A tryptophan in a loop of the target, flanked by two acidic residues, was the landmark of the site. The target was an SMI1/KNR4 family protein, and the binder was an antibody Fv with a heavy chain (HC) and a light chain (LC). All structures and binding outcomes were computed, and none was measured in an experiment.

Target sequence: MKWNWNTPAWETPIGLADGVELFCLPGSIVPEEGWPDTFWRHVSERHLLLGVEAQRVIRLFRELEPGESARCHFPPWGLAFYEWDTLLFAATLCYECNNAYIYTAQGKELRAFDPAGPNAARLRDVLKQHLPL

Starting binder: VH: EVQLVQSGAEVKKPGSSVKVSCKASGGRFRFSSISWVRQAPGQGLEWMGGIIIPIDFTNYAQKFQGRVTITADESTSTAYMELSSLRSEDTAVYYCARKDVLTPDGFDSWGQGTLVTVSS VL: NFMLTQPHSVSESPGKTVTISCTRSSGSIGDDYVYWYQQRPGSAPTTVIYRNDKRASGVPDRFSGSIDSSSNSASLTISGLKTEDEADYYCQSLDYSVRVAVFGGGTKLTVL

Computed backbone of the complex, before any changes:
């Protein structure tokens, strides 16, 4: 097992989250220039989760099964994690590319995941439930 | 540094409504949480409600639920607070205050205050 | 909602230390962050302490915040008092369960 001696940028902040906004993206490359302003211009259709439903999404994201990332990133969906009125980080999810990008004030970080994993599948179902296609 | 400039003082009759504006400059308005806080003469600060602009989420203190509406217009970088069914006890200075949603630093800017006087 | 109770006034001499308390009526003080604001006469408030014990930018290190779970209270401590510290001080906490903010009643600090 490969030891991760660097804590992922999402791992500590997600423990503080009490709300999650689910959102749609164009399914194309999301420009990171001018984060967060430029990023947010590409967001459409959104749905805020609080309480137990937010905690379920937080857990599913935390427990996304490890996988092998493809070289693409064309995310149709994203997540924004909040503690009250503080944006902790955002993530763009690409099930076709087996990856998520994590956006923080410190930059962008890649996270590979298995889109066929049970937690990934449940998270996809939550996204489909709350967001129009 | 973000600057908040509020609309001018108003004199209102009981039963009417008031809408106070709060225009932001020098910052990223979209990444703001705007709160409205009032202070009656000789009294302390009272939180009325707020809006988290990037997620368009509003919440109100129970005391004001049903009478207050908080909105934001990103195109003009302006937040609004409307208080309806005014009474004499609503006479107060109304402040807007901003938090940057990208940092946990608390309110980093306050408007100058808007005096609303409710008298018959 | 819970209430936050502060003493109505405190006074102390220049160079001395004062502590302003902020007691929470129900639930634990440690469950939600506490903030402290300074308001001089005729002015809008300014933030001095955020998230229990962090000083806002530009605030001297003689200002400090703390939490005491046993008394269910927060405290603002000002050491080396100066005459410019004379102001009203408010604590504020967030009720994360319903996403509302609660202010204490305020404390008038007089520097004699």
């Amino acid at each position: 097992m490969k030891w991760n001696w660097n804590t992922p940028a999402w791992e500590t902040p997600i423990g503080l989250a009490d709300g999650v906004e689910l959102f749609c993206l164009p399914g194309s490359i999301v420009p990171e220039e001018g984060w967060p302003d430029t990023f947010w211009r590409h967001v459409s259709e959104r749905h805020l989760l609080l309480g137990v439903e937010a905690q379920r999404v937080i857990r599913l994201f935390r427990e996304l099964e490890p996988g092998e990332s493809a070289r693409c990133h064309f995310p149709p969906w994203g997540l924004a994690f909040y503690e009250w009125d503080t944006l902790l980080f955002a993530a763009t999810l690409c099930y076709e590319c087996n990856n998520a990008y994590i956006y923080t004030a410190q930059g962008k970080e890649l996270r590979a995941f298995d889109p066929a994993g049970p937690n990934a599948a449940r998270l996809r179902d939550v996204l489909k439930q709350h967001l129009p296609l | 540094e973000v600057q908040l400039v509020q609309s001018g003082a108003e004199v209102k009759k009981p039963g009417s409504s008031v809408k106070v504006s709060c225009k932001a400059s020098g910052g990223r308005f979209r990444f703001s949480s705007i709160s409205w806080v009032r202070q009656a003469p000789g009294q302390g600060l009272e939180w009325m409600g707020g809006i988290i602009i990037p997620i368009d989420f509003t919440n109100y203190a129970q005391k004001f639920q049903g009478r207050v509406t908080i909105t934001a217009d990103e195109s003009t970088s302006t937040a609004y607070m409307e208080l309806s069914s005014l009474r004499s006890e609503d006479t107060a200075v109304y402040y807007c205050a901003r938090k940057d949603v990208l940092t946990p630093d608390g309110f980093d800017s306050w408007g100058q205050g808007t005096l609303v006087t409710v008298s018959s | 909602n819970f209430m936050l109770t502060q003493p109505h006034s405190v006074s102390e001499s220049p160079g001395k230390t004062v502590t302003i308390s902020c007691t929470r009526s129900s639930g634990s003080i440690g469950d939600d962050y506490v903030y402290w604001y300074q308001q001089r006469p005729g002015s809008a408030p300014t933030t001095v302490i955020y998230r229990n014990d962090k000083r806002a930018s530009g605030v001297p290190d003689r200002f400090s915040g703390s939490i005491d779970s046993s008394s269910n209270s927060a405290s603002l401590t000002i050491s080396g008092l100066k005459t410019e510290d004379e102001a009203d001080y408010y604590c504020q906490s967030l009720d994360y369960s319903v996403r509302v903010a609660v202010f204490g009643g305020g404390t008038k600090l007089t520097v004699l």

Numbering ran sequentially along each chain, with HC or LC marking binder residues and target residues left unprefixed. In the starting model, the landmark Trp84 lay against LC Leu94, LC Tyr96 and LC Arg99, while the HC loops covered Asp85 and reached toward Trp40 and Leu48. Each round applied swaps to the baseline, the best design so far.

## Round 1: LC 94

When LC Leu94Trp was introduced, predicted binding weakened, and the swap was dropped. Both side chains, in CDR-L3, rested against Trp84, so the larger ring found no new partner. HC Arg28 gained a salt bridge to Asp37, but the contacts did not explain the decline.

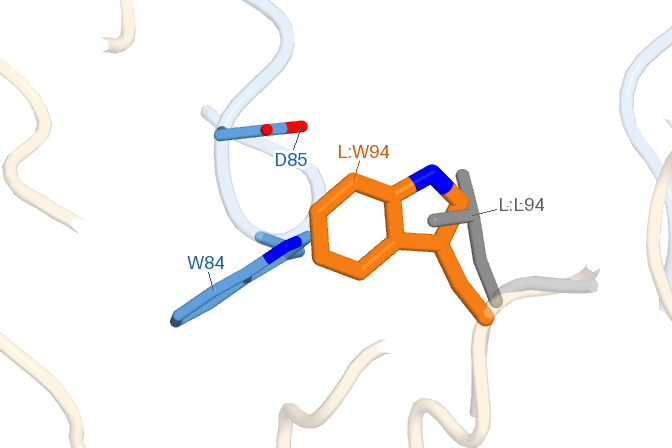
LC Leu94Trp near target Trp84 and Asp85, with the old binder laid onto the new pose (old side chain gray, new orange, target blue). Dashes in these pictures mark polar contacts in a single prediction; only those that persist from model to model count as bonds in the text.

## Round 2: HC 30 and LC 99

The model suggested that HC Arg30Tyr with LC Arg99Val greatly hindered recognition, so neither was kept. In CDR-H1, tyrosine preserved the contact with Trp40 and removed a positive charge near Arg46. LC Val99 still touched Trp84 but gave up arginine's salt bridge to Asp18, its contact with Leu50 and its hydrogen bond to the Trp84 backbone. The salt bridge from LC Arg51 to Glu83 also disappeared. These losses offered a plausible cause, although neither swap was tested alone.

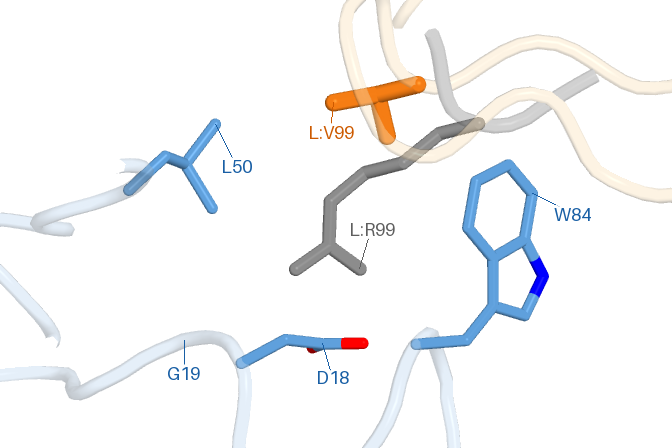
LC Arg99Val beside target Asp18, Leu50 and Trp84.

## Round 3: HC 55 and 57, LC 34 and 100

Predicted binding improved with HC Ile55Leu, HC Phe57Tyr, LC Val34Ile and LC Val100Leu, and all four entered the baseline. The CDR-H2 positions kept their partners: Glu21, Leu48 and Tyr82 for HC 55, and Leu48 and Leu50 for HC 57. LC 34 still made no lasting contact, and LC 100 still only grazed Trp84.

Elsewhere, HC Arg28 paired with Asp37, HC Ile52 reached Trp84 and HC Lys99 hydrogen-bonded to the Asp85 backbone, while HC Arg30 left Trp40. The interface may have settled differently, but this round could credit no single swap.

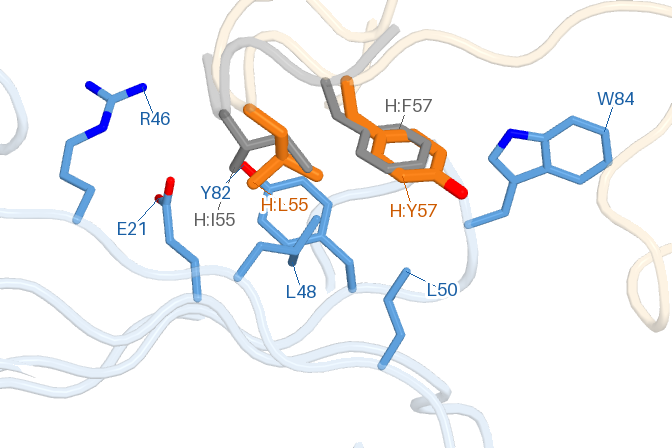
HC Ile55Leu and HC Phe57Tyr among target Glu21, Leu48, Leu50 and Tyr82.

## Round 4: HC 99 and LC 99

When HC Lys99Leu and LC Arg99Lys were introduced, predicted binding fell sharply, and the baseline stood. HC Lys99, in CDR-H3, had formed a salt bridge with Asp85 and hydrogen bonds to its backbone and to Thr86, which a leucine side chain could not supply. The LC swap kept the charge that had faced Asp18 but shortened its reach. The variant could not be placed reliably, so its contacts were unknown.

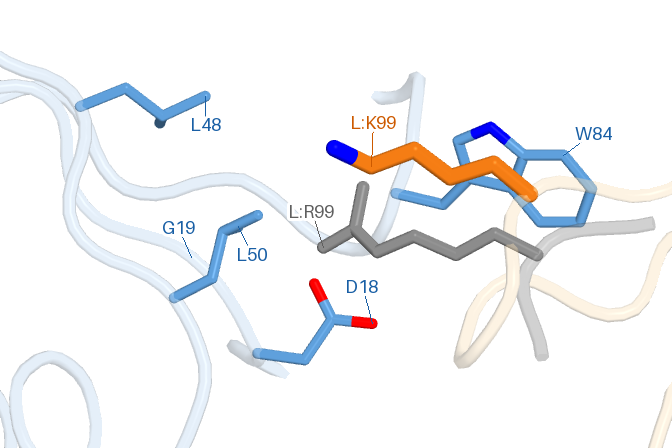
LC Arg99Lys laid onto the earlier design's pose, near target Asp18 and Trp84.

## Round 5: HC 28 and 104, LC 96 and 99

The model suggested that HC Arg28Tyr, HC Pro104Ile, LC Tyr96Phe and LC Arg99Lys together severely hindered recognition, and all were discarded. The HC and LC arginines had paired with Asp37 and Asp18 respectively, the proline had touched Thr86, and the tyrosine had lain against Glu83 and Trp84. No dependable complex emerged. LC Arg99Lys had now appeared in two steep declines, though never by itself.

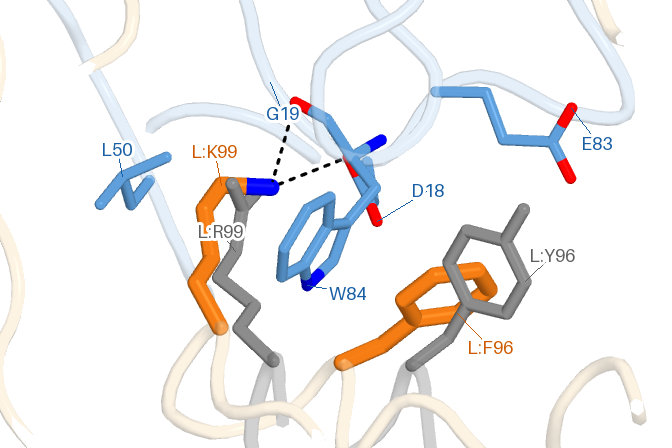
LC Arg99Lys and LC Tyr96Phe with target Asp18, Glu83 and Trp84.

## Round 6: HC 55 and 99

Predicted binding worsened greatly with HC Leu55Tyr and HC Lys99Ala, and both were rejected. Alanine removed the amino group that had engaged Asp85 and Thr86, while tyrosine put a bulky ring where leucine had fitted among Glu21, Leu48 and Tyr82. Either could have been costly, and the pose was too uncertain to interpret.

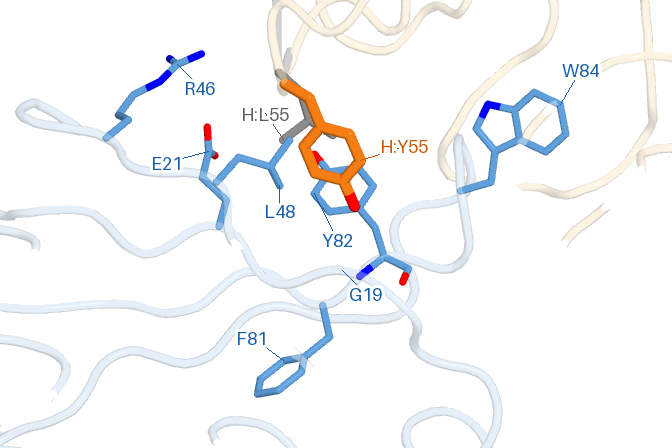
HC Leu55Tyr laid onto the earlier design's pose, near target Glu21, Leu48 and Tyr82.

## Round 7: HC 55, 99 and 103, LC 95

When HC Leu55Phe, HC Lys99Leu, HC Thr103His and LC Asp95Asn were introduced, modelled binding was much weaker, and none was retained. HC Thr103 had bonded to Thr86 through its backbone, and LC Asp95 had merely brushed Trp84. As in round 6, a ring at HC 55 accompanied loss of the lysine facing Asp85, and no trustworthy pose was found.

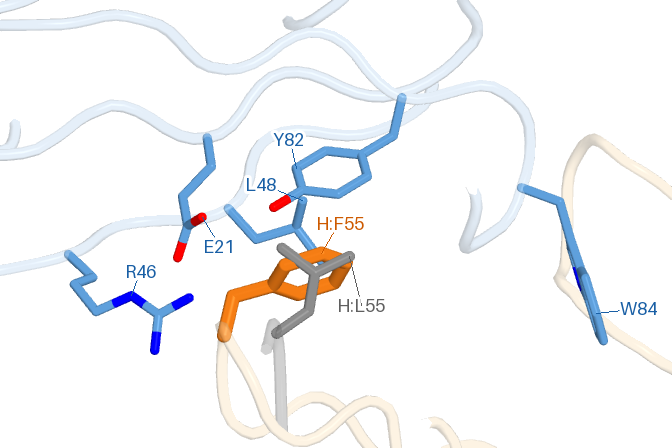
HC Leu55Phe beside target Glu21, Leu48 and Tyr82.

## Round 8: HC 55 and 101

The model suggested that HC Leu55Phe with HC Val101Trp strongly hindered recognition, leaving the baseline unchanged. HC Val101, in CDR-H3, had touched Asp85 and shared a backbone hydrogen bond with Leu87, in a target strand. Both swaps added bulk at existing contacts, so crowding was possible, but there was no reliable structure to confirm it.

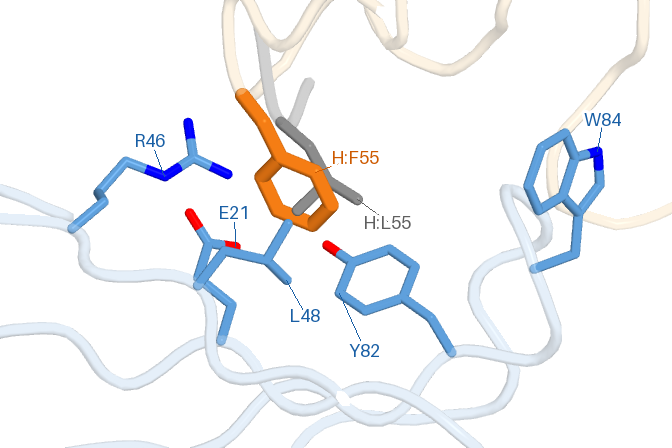
HC Leu55Phe with target Glu21, Arg46, Leu48 and Tyr82.

## Round 9: HC 54

Predicted binding improved with HC Pro54Ile, which joined the baseline. This CDR-H2 position kept its backbone hydrogen bond to Arg46 and now also leaned on Trp40. Covering the indole with an aliphatic side chain probably supplied the gain. Meanwhile, HC Val101 shifted its packing from Asp85 to Leu87, and HC Ser33 lost its hydrogen bond to Asp85.

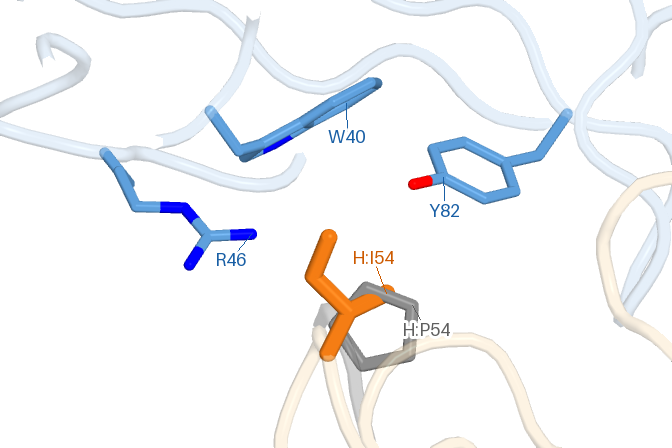
HC Pro54Ile near target Trp40, Arg46 and Tyr82.

## Round 10: HC 55

When HC Leu55Val was introduced, predicted binding dropped steeply, so leucine stayed. Valine still met Glu21 and Tyr82 but no longer reached Leu48. The shorter side chain apparently left this hydrophobic patch underfilled, and a restored hydrogen bond from HC Ser33 to Asp85 did not compensate.

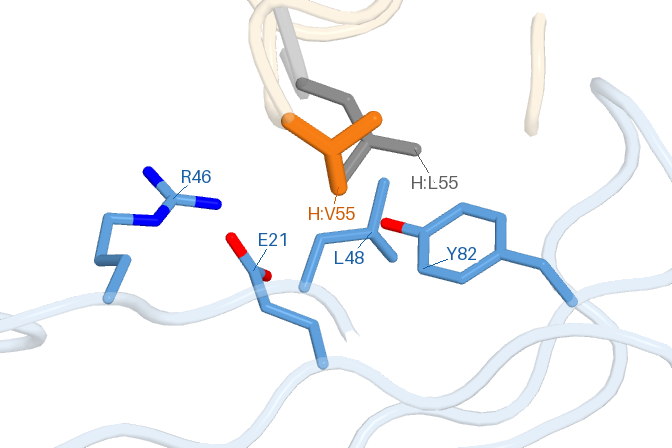
HC Leu55Val among target Glu21, Leu48 and Tyr82.

## Round 11: HC 55 and 101

The model suggested that HC Leu55Tyr with HC Val101Pro greatly hindered recognition, and the pair was dropped. Proline, lacking an amide hydrogen and restricting the backbone, may have disrupted the pairing with Leu87. Tyrosine may also have crowded Leu48 and Tyr82. Without a credible pose, both ideas remained conjecture.

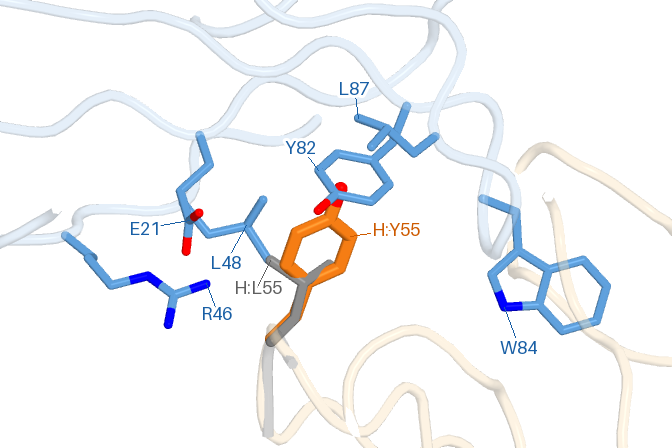
HC Leu55Tyr laid onto the earlier design's pose, with target Glu21, Leu48, Tyr82 and Leu87.

## Round 12: LC 96 and 100

Predicted binding worsened with LC Tyr96Phe and LC Leu100Tyr, and neither was kept. Phenylalanine retained the contacts with Glu83 and Trp84, and LC 100 still only skimmed Trp84. HC Ile52 lost Trp84, and HC Lys99 lost its bond to the Asp85 backbone, although hydrogen bonds returned from HC Ser33 to Asp85 and from LC Arg99 to the Trp84 backbone. The cost may therefore have been indirect.

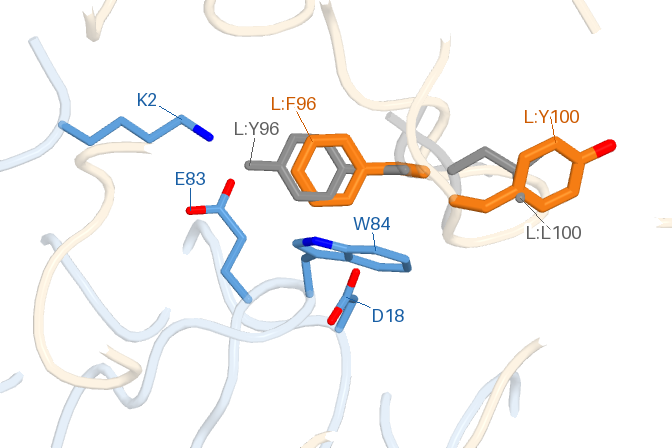
LC Tyr96Phe and LC Leu100Tyr near target Glu83 and Trp84.

## Round 13: HC 54

When HC Ile54Leu was introduced, predicted binding was essentially unchanged, and isoleucine remained. Leucine preserved the Trp40 contact and the backbone bond to Arg46, and added packing against Arg46. HC Val101 shifted its packing back from Leu87 to Asp85. Either isomer seemed able to cover Trp40.

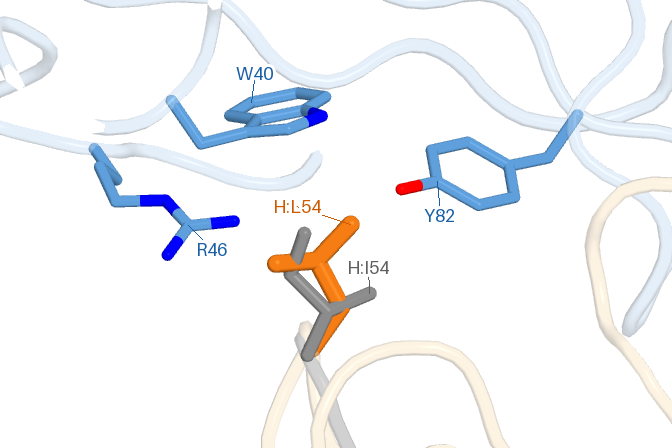
HC Ile54Leu beside target Trp40, Arg46 and Tyr82.

## Round 14: HC 55

The model suggested that HC Leu55Ile, a return to the starting residue, hindered recognition, so leucine was retained. Both isomers touched Glu21, Leu48 and Tyr82, and the contacts alone did not separate them. Taken with valine, the result implied that branching next to the backbone suited this position poorly. It also supported a role for leucine in the gain of round 3.

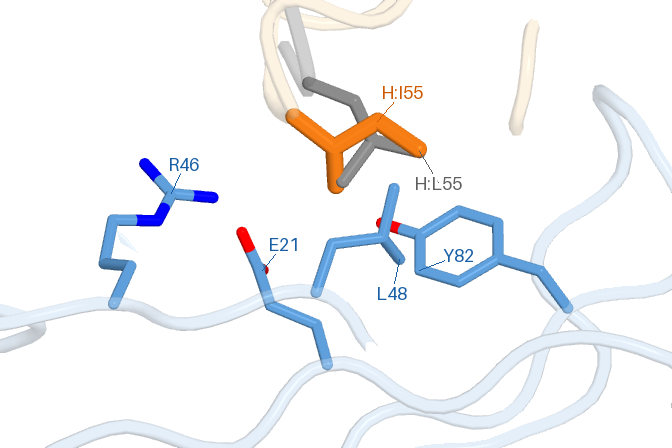
HC Leu55Ile among target Glu21, Leu48 and Tyr82.

## Round 15: HC 57 and LC 52

Predicted binding improved with HC Tyr57His and LC Asn52Asp, and both were kept. Histidine held Leu48 but released Leu50. In CDR-L2, where asparagine had lacked a stable partner, aspartate formed a salt bridge with Lys2. Elsewhere, HC Ser33 hydrogen-bonded to Asp85 and HC Asn59 to Trp84, while HC Pro104 met Trp5. The new charge pair was a plausible contributor, but the swaps were not separated.

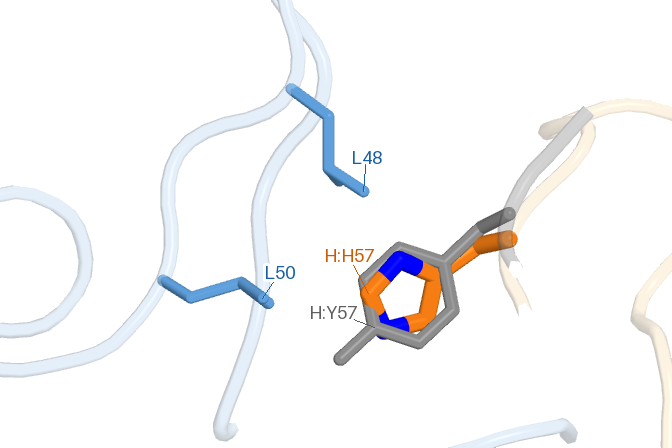
HC Tyr57His beside target Leu48 and Leu50.

## What the predictions favored

Round 15 gave the best design, predicted to bind far better than the start. It carried HC Pro54Ile, HC Ile55Leu, HC Phe57His, LC Val34Ile, LC Asn52Asp and LC Val100Leu.

Final binder: VH: EVQLVQSGAEVKKPGSSVKVSCKASGGRFRFSSISWVRQAPGQGLEWMGGIIIILDHTNYAQKFQGRVTITADESTSTAYMELSSLRSEDTAVYYCARKDVLTPDGFDSWGQGTLVTVSS VL: NFMLTQPHSVSESPGKTVTISCTRSSGSIGDDYIYWYQQRPGSAPTTVIYRDDKRASGVPDRFSGSIDSSSNSASLTISGLKTEDEADYYCQSLDYSVRLAVFGGGTKLTVL

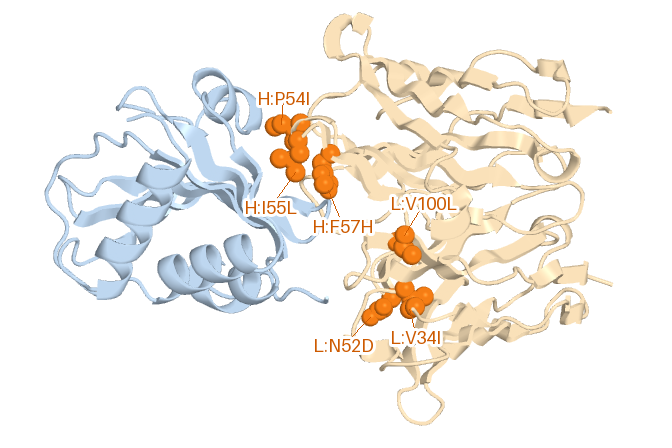
The final complex, with the target pale blue, the binder pale orange and side chains that differ from the start as orange spheres.

The clearest preferences came from single swaps. The predictions favored leucine at HC 55 against Glu21, Leu48 and Tyr82, isoleucine or leucine at HC 54 over Trp40, and leucine over tryptophan at LC 94 beside Trp84.

Combined swaps gave more tentative support to complementary charges: HC Lys99 facing Asp85, LC Arg99 facing Asp18 and LC Asp52 facing Lys2. The best model also kept LC Tyr96 against Trp84 and the HC Val101 backbone paired with Leu87, with untested hydrophobic contacts from HC Phe31 and HC Leu102 around Pro36.

The predictions disfavored isoleucine and especially valine at HC 55. Aromatic rings there, tryptophan or proline at HC 101, and replacements of HC Lys99 or LC Arg99 appeared only in designs with much weaker predicted binding, though always alongside other swaps.